Designing a minibinder against a Bacillus phage-related protein

The binder covers a mixed surface on this Bacillus phage-related protein: strands bearing aromatic and acidic side chains, with loops and helices alongside. The binder itself has 69 residues and three helices. Every structure and every verdict on binding here comes from computation, with no experiment behind it.

Target sequence: MKTDIAFGDLVAVDGYPDRIFFVDARRDVKETDDTGVSTYVEFDLTDAIHGEWILADANDIRLVCRSQFVDEYLDGVDYENYPEPEGTAFHWAEYLPKLPYADTVAKLSEGIKKAWDDMAKKKTEKIDELLDELNDYKRLEAMYGDEEYKAKQVEAKAKLKREVER

Starting binder: RRIRTAEEQLAGFSARERRQILQVLALRRRLRHRRHDSTDPDERDYFSDGIEIARYDYRDLLRDARRSR

Modelled complex:
């Protein structure tokens, strides 16, 4: 039953209620050790709405929608009430620097590619400014040992976290 | 436990590998949300195509990062 789940399908995952995941890869694994041979199937999954990545085996998932119906299915999802992911990996997926655009998005119009690059560039520039600020206060603390510079580092880290999470 | 989070898996990858993987995931998320907000059928089709391409690129990046271990 679950062995027919394939690339592009949507699945639900045990422990992640009300969330749906793309199947991005399937691996049929054969392991050999001193006690014998075992086989299992594991899946790379990505939250369809927020991009959180997990790895699960076939026992943890169930089919929601076949790949050809995914866009129609996702059009019906209420994004405002869709559960927010937990954990730091989601923050990284949302806030990373500029994508290697030429390698990743070949079919989008030039206008869409430019708009995406401009948004990513603005976020990256702000993150870089905050990292530079943080590094400056680290050097000043090391040089002078003042509690003021330690407090400034805490503030810069909080700003950085907020910008990454935006 | 057979479910592993992205954080657990990213700890074993190089900084370059992590950046590439997370950048493609960020693109997929942005395209999905842009498509959701768009009412122009041609624009929605462009976003759907981009999402599909990014899914293949993500799979390949993850596979390649694991092979380099």
């Amino acid at each position: 039953m679950k062995t027919d789940i394939a690339f592009g399908d949507l699945v639900a995952v045990d422990g992640y209620p009300d969330r749906i995941f793309f199947v991005d890869a399937r691996r049929d694994v054969k392991e050999t050790d001193d006690t014998g041979v075992s086989t299992y199937v594991e899946f790379d999954l990505t939250d369809a709405i927020h991009g959180e990545w997990i790895l699960a085996d076939a026992n943890d998932i169930r089919l929601v929608c076949r790949s050809q119906f995914v866009d129609e299915y996702l059009d019906g999802v209420d994004y405002e009430n869709y559960p927010e992911p937990e954990g730091t990996a989601f923050h990284w997926a949302e806030y990373l620097p500029k994508l290697p655009y030429a390698d990743t998005v070949a079919k989008l119009s030039e206008g869409i590619k430019k708009a995406w690059d401009d948004m990513a560039k603005k976020k990256t520039e702000k993150i870089d400014e905050l990292l530079d600020e943080l590094n400056d206060y680290k050097r000043l603390e090391a040089m002078y040992g003042d509690e003021e510079y330690k407090a400034k580092q805490v503030e810069a880290k909080a700003k950085l976290k907020r910008e990454v999470e935006r | 436990r057979r479910i592993r989070t992205a954080e657990e898996q990213l700890a074993g990858f190089s900084a370059r590998e992590r950046r590439q993987i997370l950048q493609v995931l960020a693109l997929r998320r942005r395209l999905r949300h842009r498509r959701h907000d768009s009412t122009d059928p041609d624009e929605r089709d462009y976003f759907s195509d981009g999402i599909e391409i990014a899914r293949y690129d993500y799979r390949d990046l993850l596979r390649d990062a694991r092979r380099s271990r």

Each variant is built from and compared with the current lead, the best design so far. Target residues are marked as such, and all others are the binder's.

Q: What happens with Leu31 to Ile, Ile53 to Asp and Arg55 to Leu? In helix 2, Leu31 grazes target Trp116. In helix 3, Ile53 has no steady contact and Arg55 lies against target Phe7 and Phe22.

A: Predicted affinity falls sharply, and no reliable pose emerges. Losing arginine's long reach to the aromatic rings may matter, but the mutations cannot be judged separately.

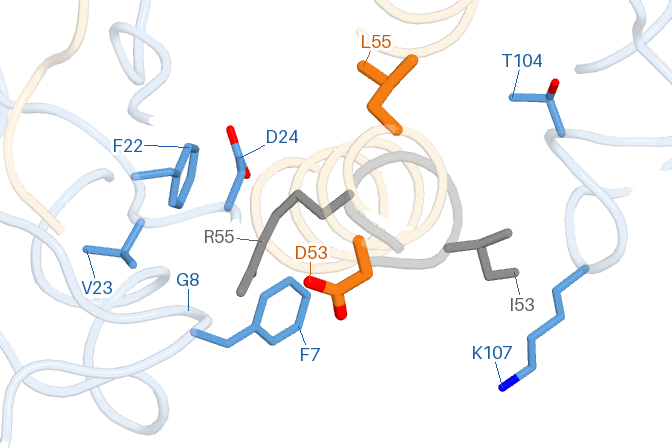
Arg55 to Leu and Ile53 to Asp, overlaid on the earlier pose near target Phe7, Phe22 and Asp24, with old side chains gray, new ones orange and target residues blue. The close-ups each come from a single predicted structure, whose polar contacts are dashed; only those that persist from model to model count as bonds in the text.

Q: What about Ile3 to Leu? Ile3, in the opening loop, nestles against target Tyr16, Ile54, Ala56 and Asp60.

A: The predicted loss is large, and the binder cannot be placed with confidence. Leucine branches farther from the backbone than isoleucine, so it may fit this greasy patch poorly.

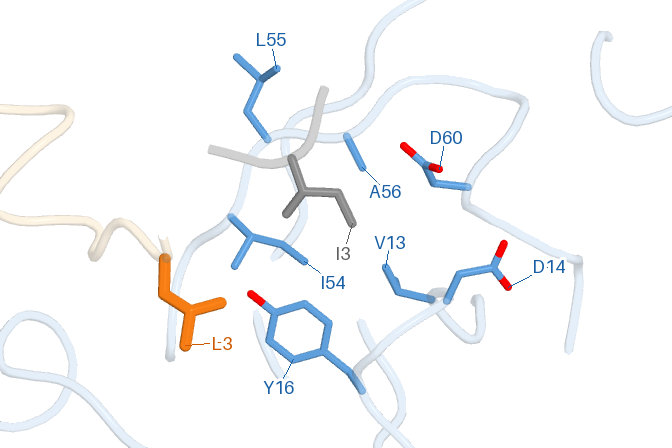
Ile3 to Leu, overlaid on the earlier pose near target Tyr16, Ile54 and Ala56.

Q: How do Arg2 to Tyr, Ala6 to Phe and Arg66 to Gln fare? Arg2 brushes target residues Leu55 to Asp57 and Asp60. Ala6, in helix 1, rests on target Trp53 and pairs with its backbone. Arg66, in helix 3, forms a salt bridge with target Asp44, close to the like-charged target Arg27.

A: The variant ranks far lower and has no trustworthy pose. A bulky ring could crowd the backbone pairing, and glutamine cannot form the salt bridge, but neither cause is isolated.

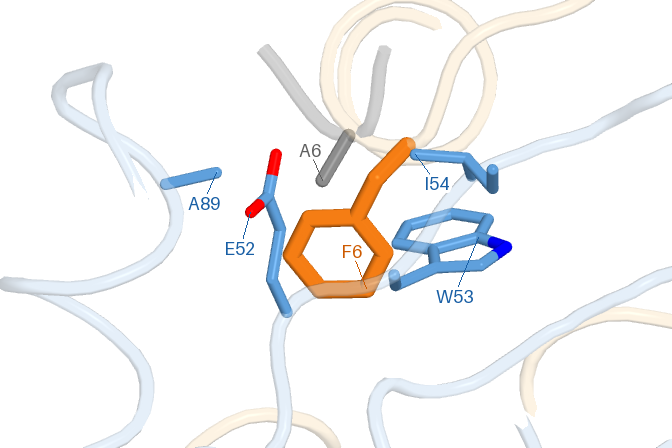
Ala6 to Phe, overlaid on the earlier pose near target Trp53 and Ala89.

Q: What comes of Arg1 to Gly with Asp45 to Ala? Neither Arg1, at the chain's tip, nor Asp45, in helix 3, touches the target steadily.

A: Predicted affinity rises, and this becomes the current lead. Gly1 skims target Asp57 and Asp60, while Ala45 stays out of contact. Ala6 gains packing on target Phe90 and His33 on target Ile49, though Glu7 loses its hydrogen bond to target Thr88. Alanine may steady the helix, but the contacts offer no clear explanation.

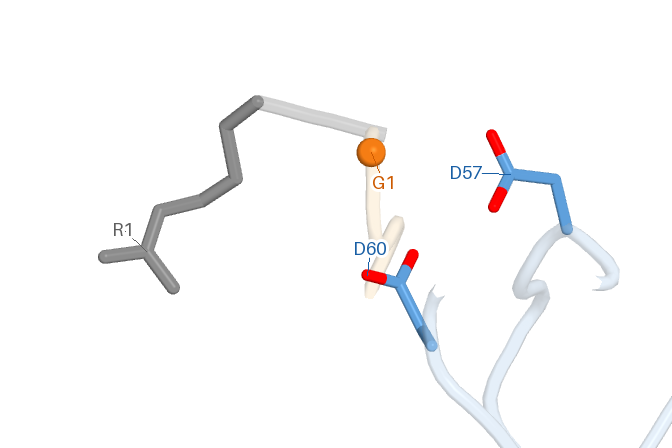
Arg1 to Gly, with the binders superposed near target Asp57 and Asp60.

Q: What does Ala6 to Gln do? Ala6 now touches target Trp53 and Phe90 and still pairs with the Trp53 backbone.

A: It is predicted to improve binding and is carried forward. Gln6 keeps those contacts, packs on target Ala89 and adds hydrogen bonds to the backbone of target Trp53 and Ala89. Its amide probably reaches polar backbone atoms that a methyl group cannot engage.

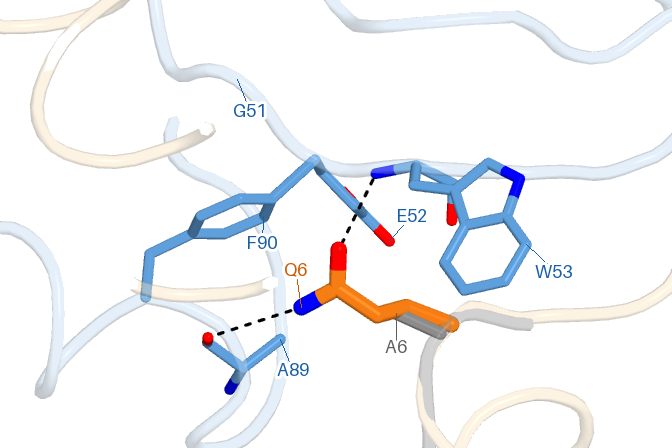
Ala6 to Gln beside target Trp53, Ala89 and Phe90.

Q: How about Val24 to Met, Glu43 to Asp and Arg55 to His? Val24, in helix 2, contacts target Leu108, and Glu43, in helix 3, grazes target Lys122. Arg55 lies on target Phe7 and Phe22, hydrogen-bonds to the target Val23 backbone and forms a salt bridge with target Asp24.

A: This variant is far inferior by the score. Met24 still meets target Leu108, and Asp43 gains a salt bridge to target Arg166. His55 touches target Phe7 and Asp24 and bonds to the latter's backbone, but loses the salt bridge and target Phe22. The shorter, mostly neutral histidine is a plausible cause, though not tested alone.

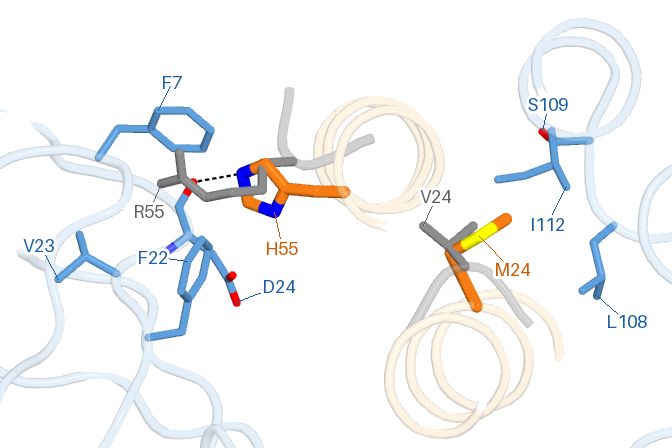
Arg55 to His and Val24 to Met near target Phe7, Phe22, Asp24 and Leu108.

Q: What follows from Glu7 to Leu, Gln23 to Asn and Ala26 to Val? Glu7, in helix 1, touches target Ala89 and hydrogen-bonds to its backbone. In helix 2, Gln23 meets target Thr104 and Ala26 meets target Leu96.

A: A large predicted loss follows, with no dependable pose. Leucine cannot make a side-chain hydrogen bond, and asparagine and valine suit helices less well than the residues they replace. Any of these could contribute.

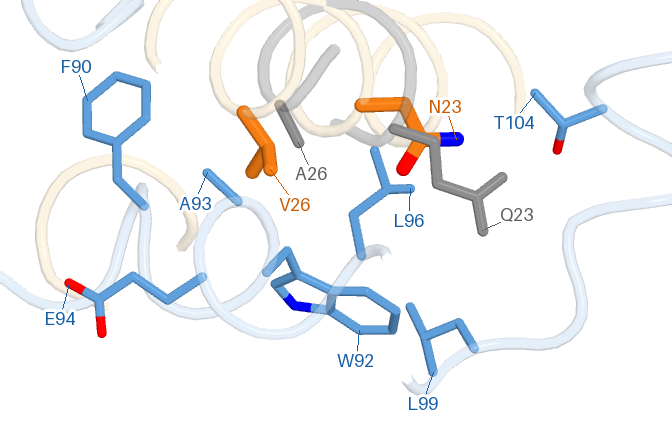
Ala26 to Val and Gln23 to Asn, overlaid on the earlier pose near target Trp92, Leu96 and Thr104.

Q: What is the effect of Arg32 to Glu? Arg32, in helix 2, forms a salt bridge with target Asp71 and leans on target Leu74 and Tyr79.

A: Predicted affinity falls. Glu32 touches and hydrogen-bonds to target Tyr79, but gives up the salt bridge and target Leu74. A negative charge is probably unwelcome near target Asp71 and Asp75.

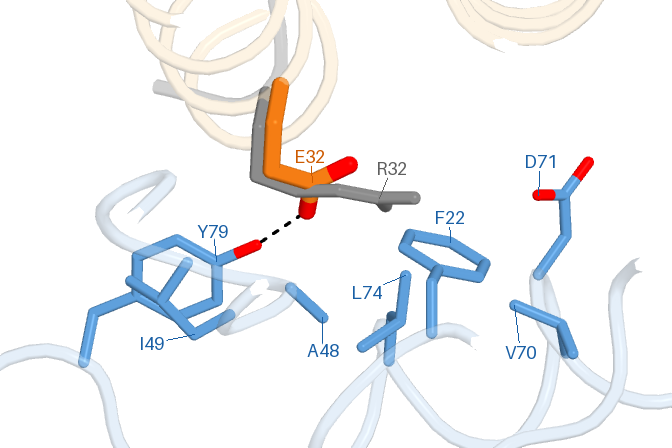
Arg32 to Glu near target Asp71, Leu74 and Tyr79.

Q: And His33 to Tyr? His33, in helix 2, sits against target Ile49 and Tyr79 and hydrogen-bonds to the Ile49 backbone.

A: Predicted binding is about level, so the current lead stays. Tyr33 keeps the packing without the hydrogen bond. Arg32 loses its salt bridge, while Leu22, Gln23 and Arg32 pick up packing contacts, which may compensate.

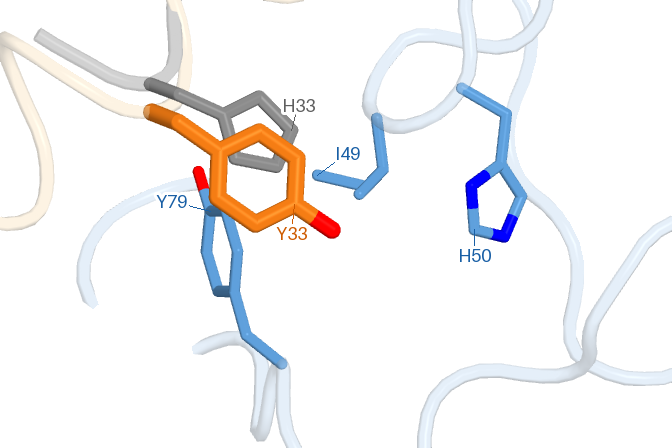
His33 to Tyr beside target Ile49, His50 and Tyr79.

Q: How does Arg66 to Ile compare? Arg66 pairs with target Asp44 while lying near target Arg27.

A: It ranks lower. Ile66 only brushes target Arg27, and the salt bridge is gone. The attraction to target Asp44 apparently outweighs any repulsion from the neighboring arginine.

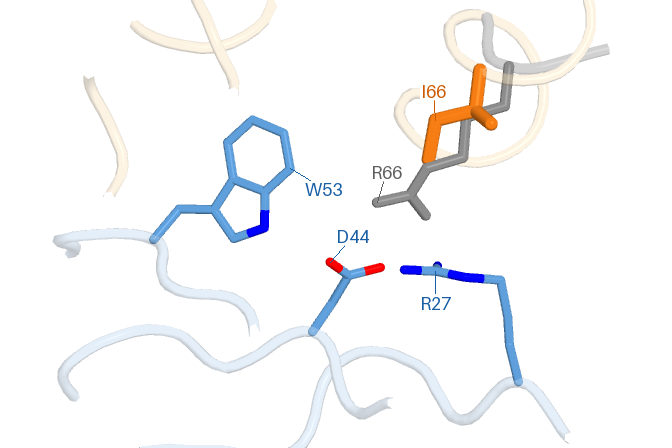
Arg66 to Ile near target Arg27, Asp44 and Trp53.

Q: Where does Ile3 to Met land? Ile3 at this point contacts target Val13, Tyr16, Ile54, Ala56 and Asp60.

A: The ranking is essentially unchanged, and isoleucine is kept. Met3 holds target Tyr16, Ala56 and Asp60 but loses the rest, while Arg2 gains a salt bridge to target Glu31 and a hydrogen bond to target Asp57. Flexible, unbranched methionine may adapt where leucine cannot.

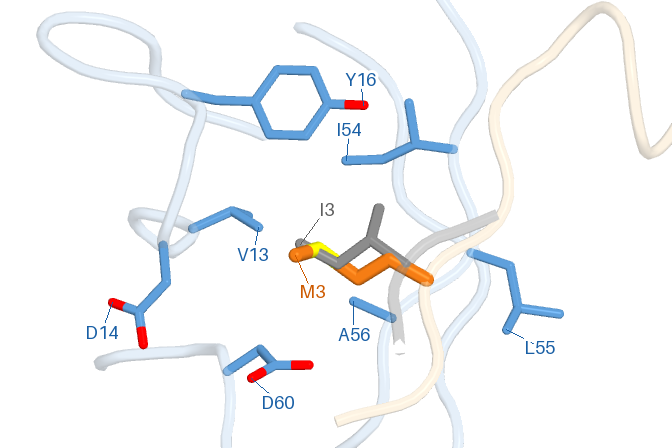
Ile3 to Met near target Tyr16, Ile54, Ala56 and Asp60.

Q: What about Asp40 to Glu with Tyr46 to Phe? Asp40, in a loop, grazes target Lys122. Tyr46, in helix 3, touches and hydrogen-bonds to target Asp118.

A: The pair is predicted to impair binding severely, and the pose becomes uncertain. Phenylalanine lacks the hydroxyl for that bond, but the loop mutation could equally be responsible.

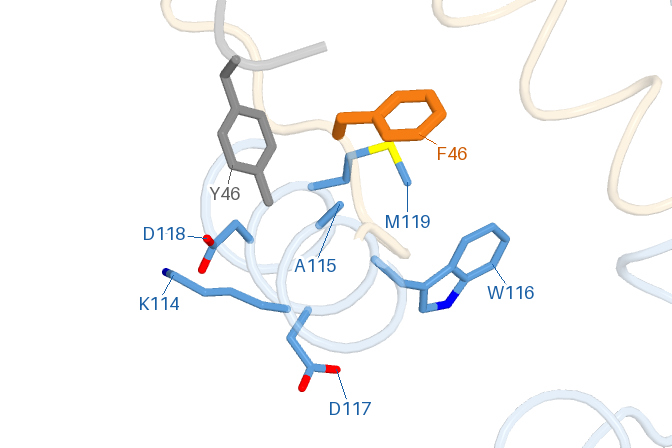
Tyr46 to Phe, overlaid on the earlier pose near target Ala115, Asp118 and Met119.

Q: How do Gln9 to Glu and Arg29 to Lys perform? Gln9, in helix 1, lies on target Trp53 and Leu55. Arg29, in helix 2, lies on target His50.

A: Predicted affinity falls steeply. Lys29 keeps target His50, and Glu9 keeps target Trp53 but loses Leu55. Tyr46 and Ile53 also slip off target Asp118 and Gly111. An added negative charge may suit this acidic, greasy strand poorly, although the local changes hardly explain so large a loss.

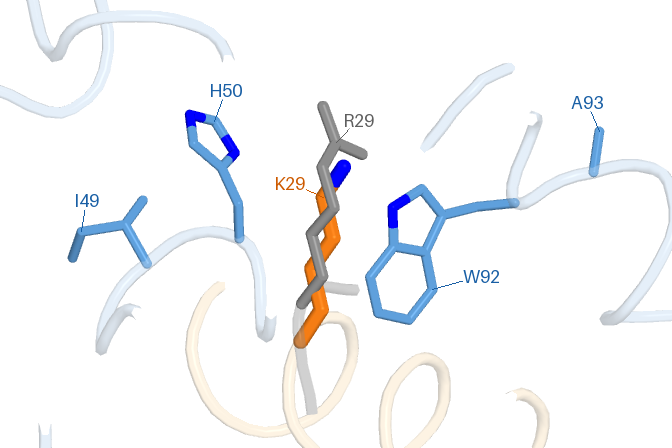
Arg29 to Lys near target His50 and Trp92.

Q: What happens with Arg29 to Thr, at that same contact with target His50?

A: The result is a predicted loss. Thr29 touches target His50 and Trp92, and Leu22 and Ala26 gain packing. However, Phe13, Arg32 and His33 lose their packing on target Trp53, Tyr79 and Ile49, respectively. The short side chain may let the binder shift away from those contacts.

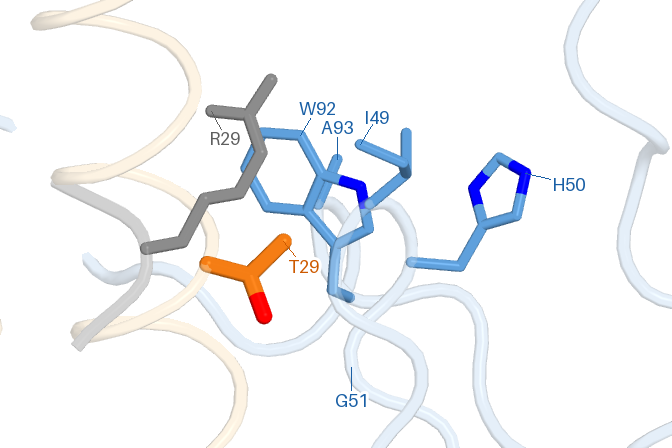
Arg29 to Thr near target Ile49, His50 and Trp92.

Q: What do Arg30 to Leu, Asp42 to Ala and Gly50 to Ala bring? Arg30, in helix 2, rests on target Trp116. In helix 3, Asp42 has no steady partner and Gly50 grazes target Ala115.

A: They bring a predicted gain and form the new current lead. Leu30 packs on target Leu96, Ala50 lightly touches target Ile112 and Ala115, and Ala42 stays out of contact. Ala26 gains target Trp92, and Arg32 gains target Ile49. Leucine may suit this hydrophobic surface, and alanine may stiffen helix 3, but the credit belongs to the set.

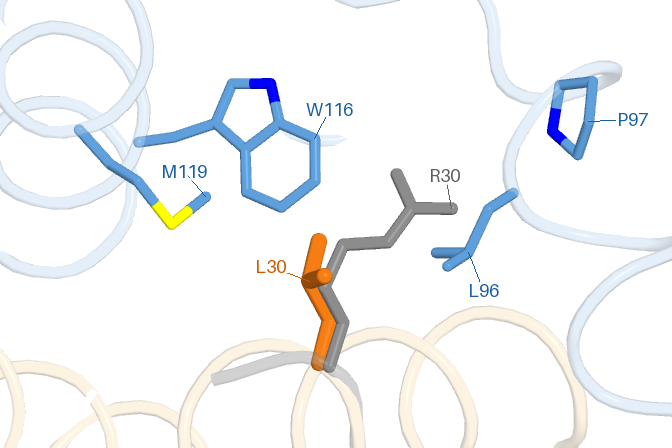
Arg30 to Leu near target Leu96, Trp116 and Met119.

Q: What results from Ile21 to Ala, Arg28 to Tyr and Leu62 to Val? In helix 2, Ile21 touches target Trp53, and Arg28 forms a salt bridge with target Asp24 and a hydrogen bond with target Thr46. Leu62, in helix 3, touches target Asp44 and Trp53.

A: The variant is inferior by the score. Ala21 loses steady contact, and Val62 keeps only target Trp53. Tyr28 packs on target Phe22, Ala48 and Gly51 and bonds to the Ala48 backbone. These new contacts apparently fail to repay the lost salt bridge and thinner packing.

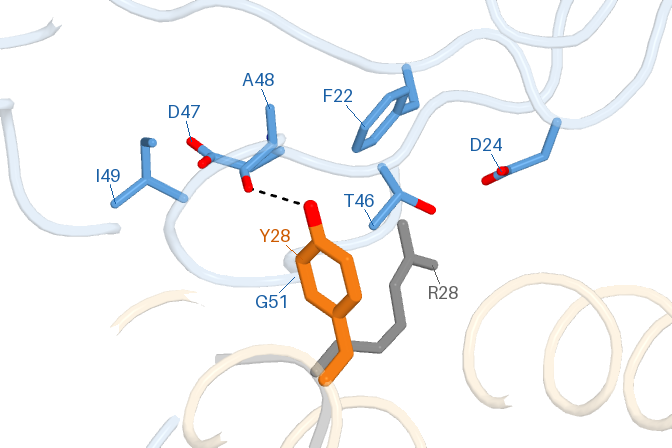
Arg28 to Tyr near target Phe22, Asp24, Thr46 and Ala48.

The best design overall carries Arg1 to Gly, Ala6 to Gln, Arg30 to Leu, Asp42 to Ala, Asp45 to Ala and Gly50 to Ala. It ranks far higher than the start, with a confidently predicted interface.

Final binder: GRIRTQEEQLAGFSARERRQILQVLALRRLLRHRRHDSTDPAERAYFSDAIEIARYDYRDLLRDARRSR

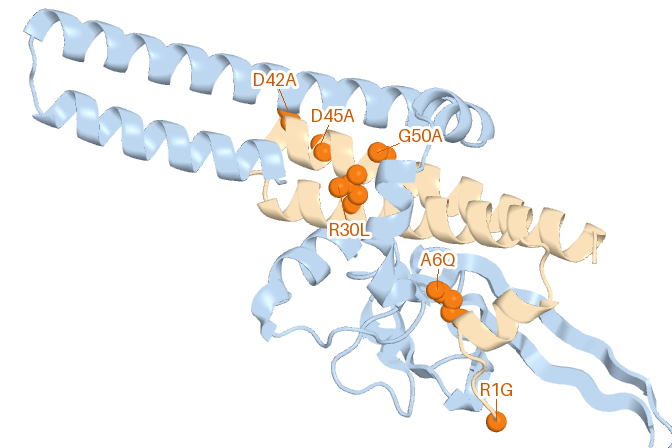
The whole final complex, with the target pale blue, the binder pale orange and side chains that differ from the start as orange spheres.

On the strand side of this target, the predictions favor isoleucine or methionine at binder position 3 and glutamine at 6, whose hydrogen bonding to the target Trp53 backbone persists in the final model. Gln9, Leu10, Phe13, Ile21 and Leu62 surround that tryptophan, and Arg4 pairs with the target Leu55 backbone.

Near the target's aspartates they favor long, positive side chains: Arg32 for target Asp71 and Arg66 for target Asp44. Arg28, Arg35 and Arg44 form further salt bridges, and Arg55 covers target Phe7 and Phe22, though none of these is tested alone. Position 29 ranks best as arginine, and 33 accepts histidine or tyrosine. Leu30 and Ala50 give the target's helices a nonpolar face, with support only as part of a set.

The clearest things to avoid, by these predictions, are leucine at 3, threonine at 29, glutamate at 32 and isoleucine at 66.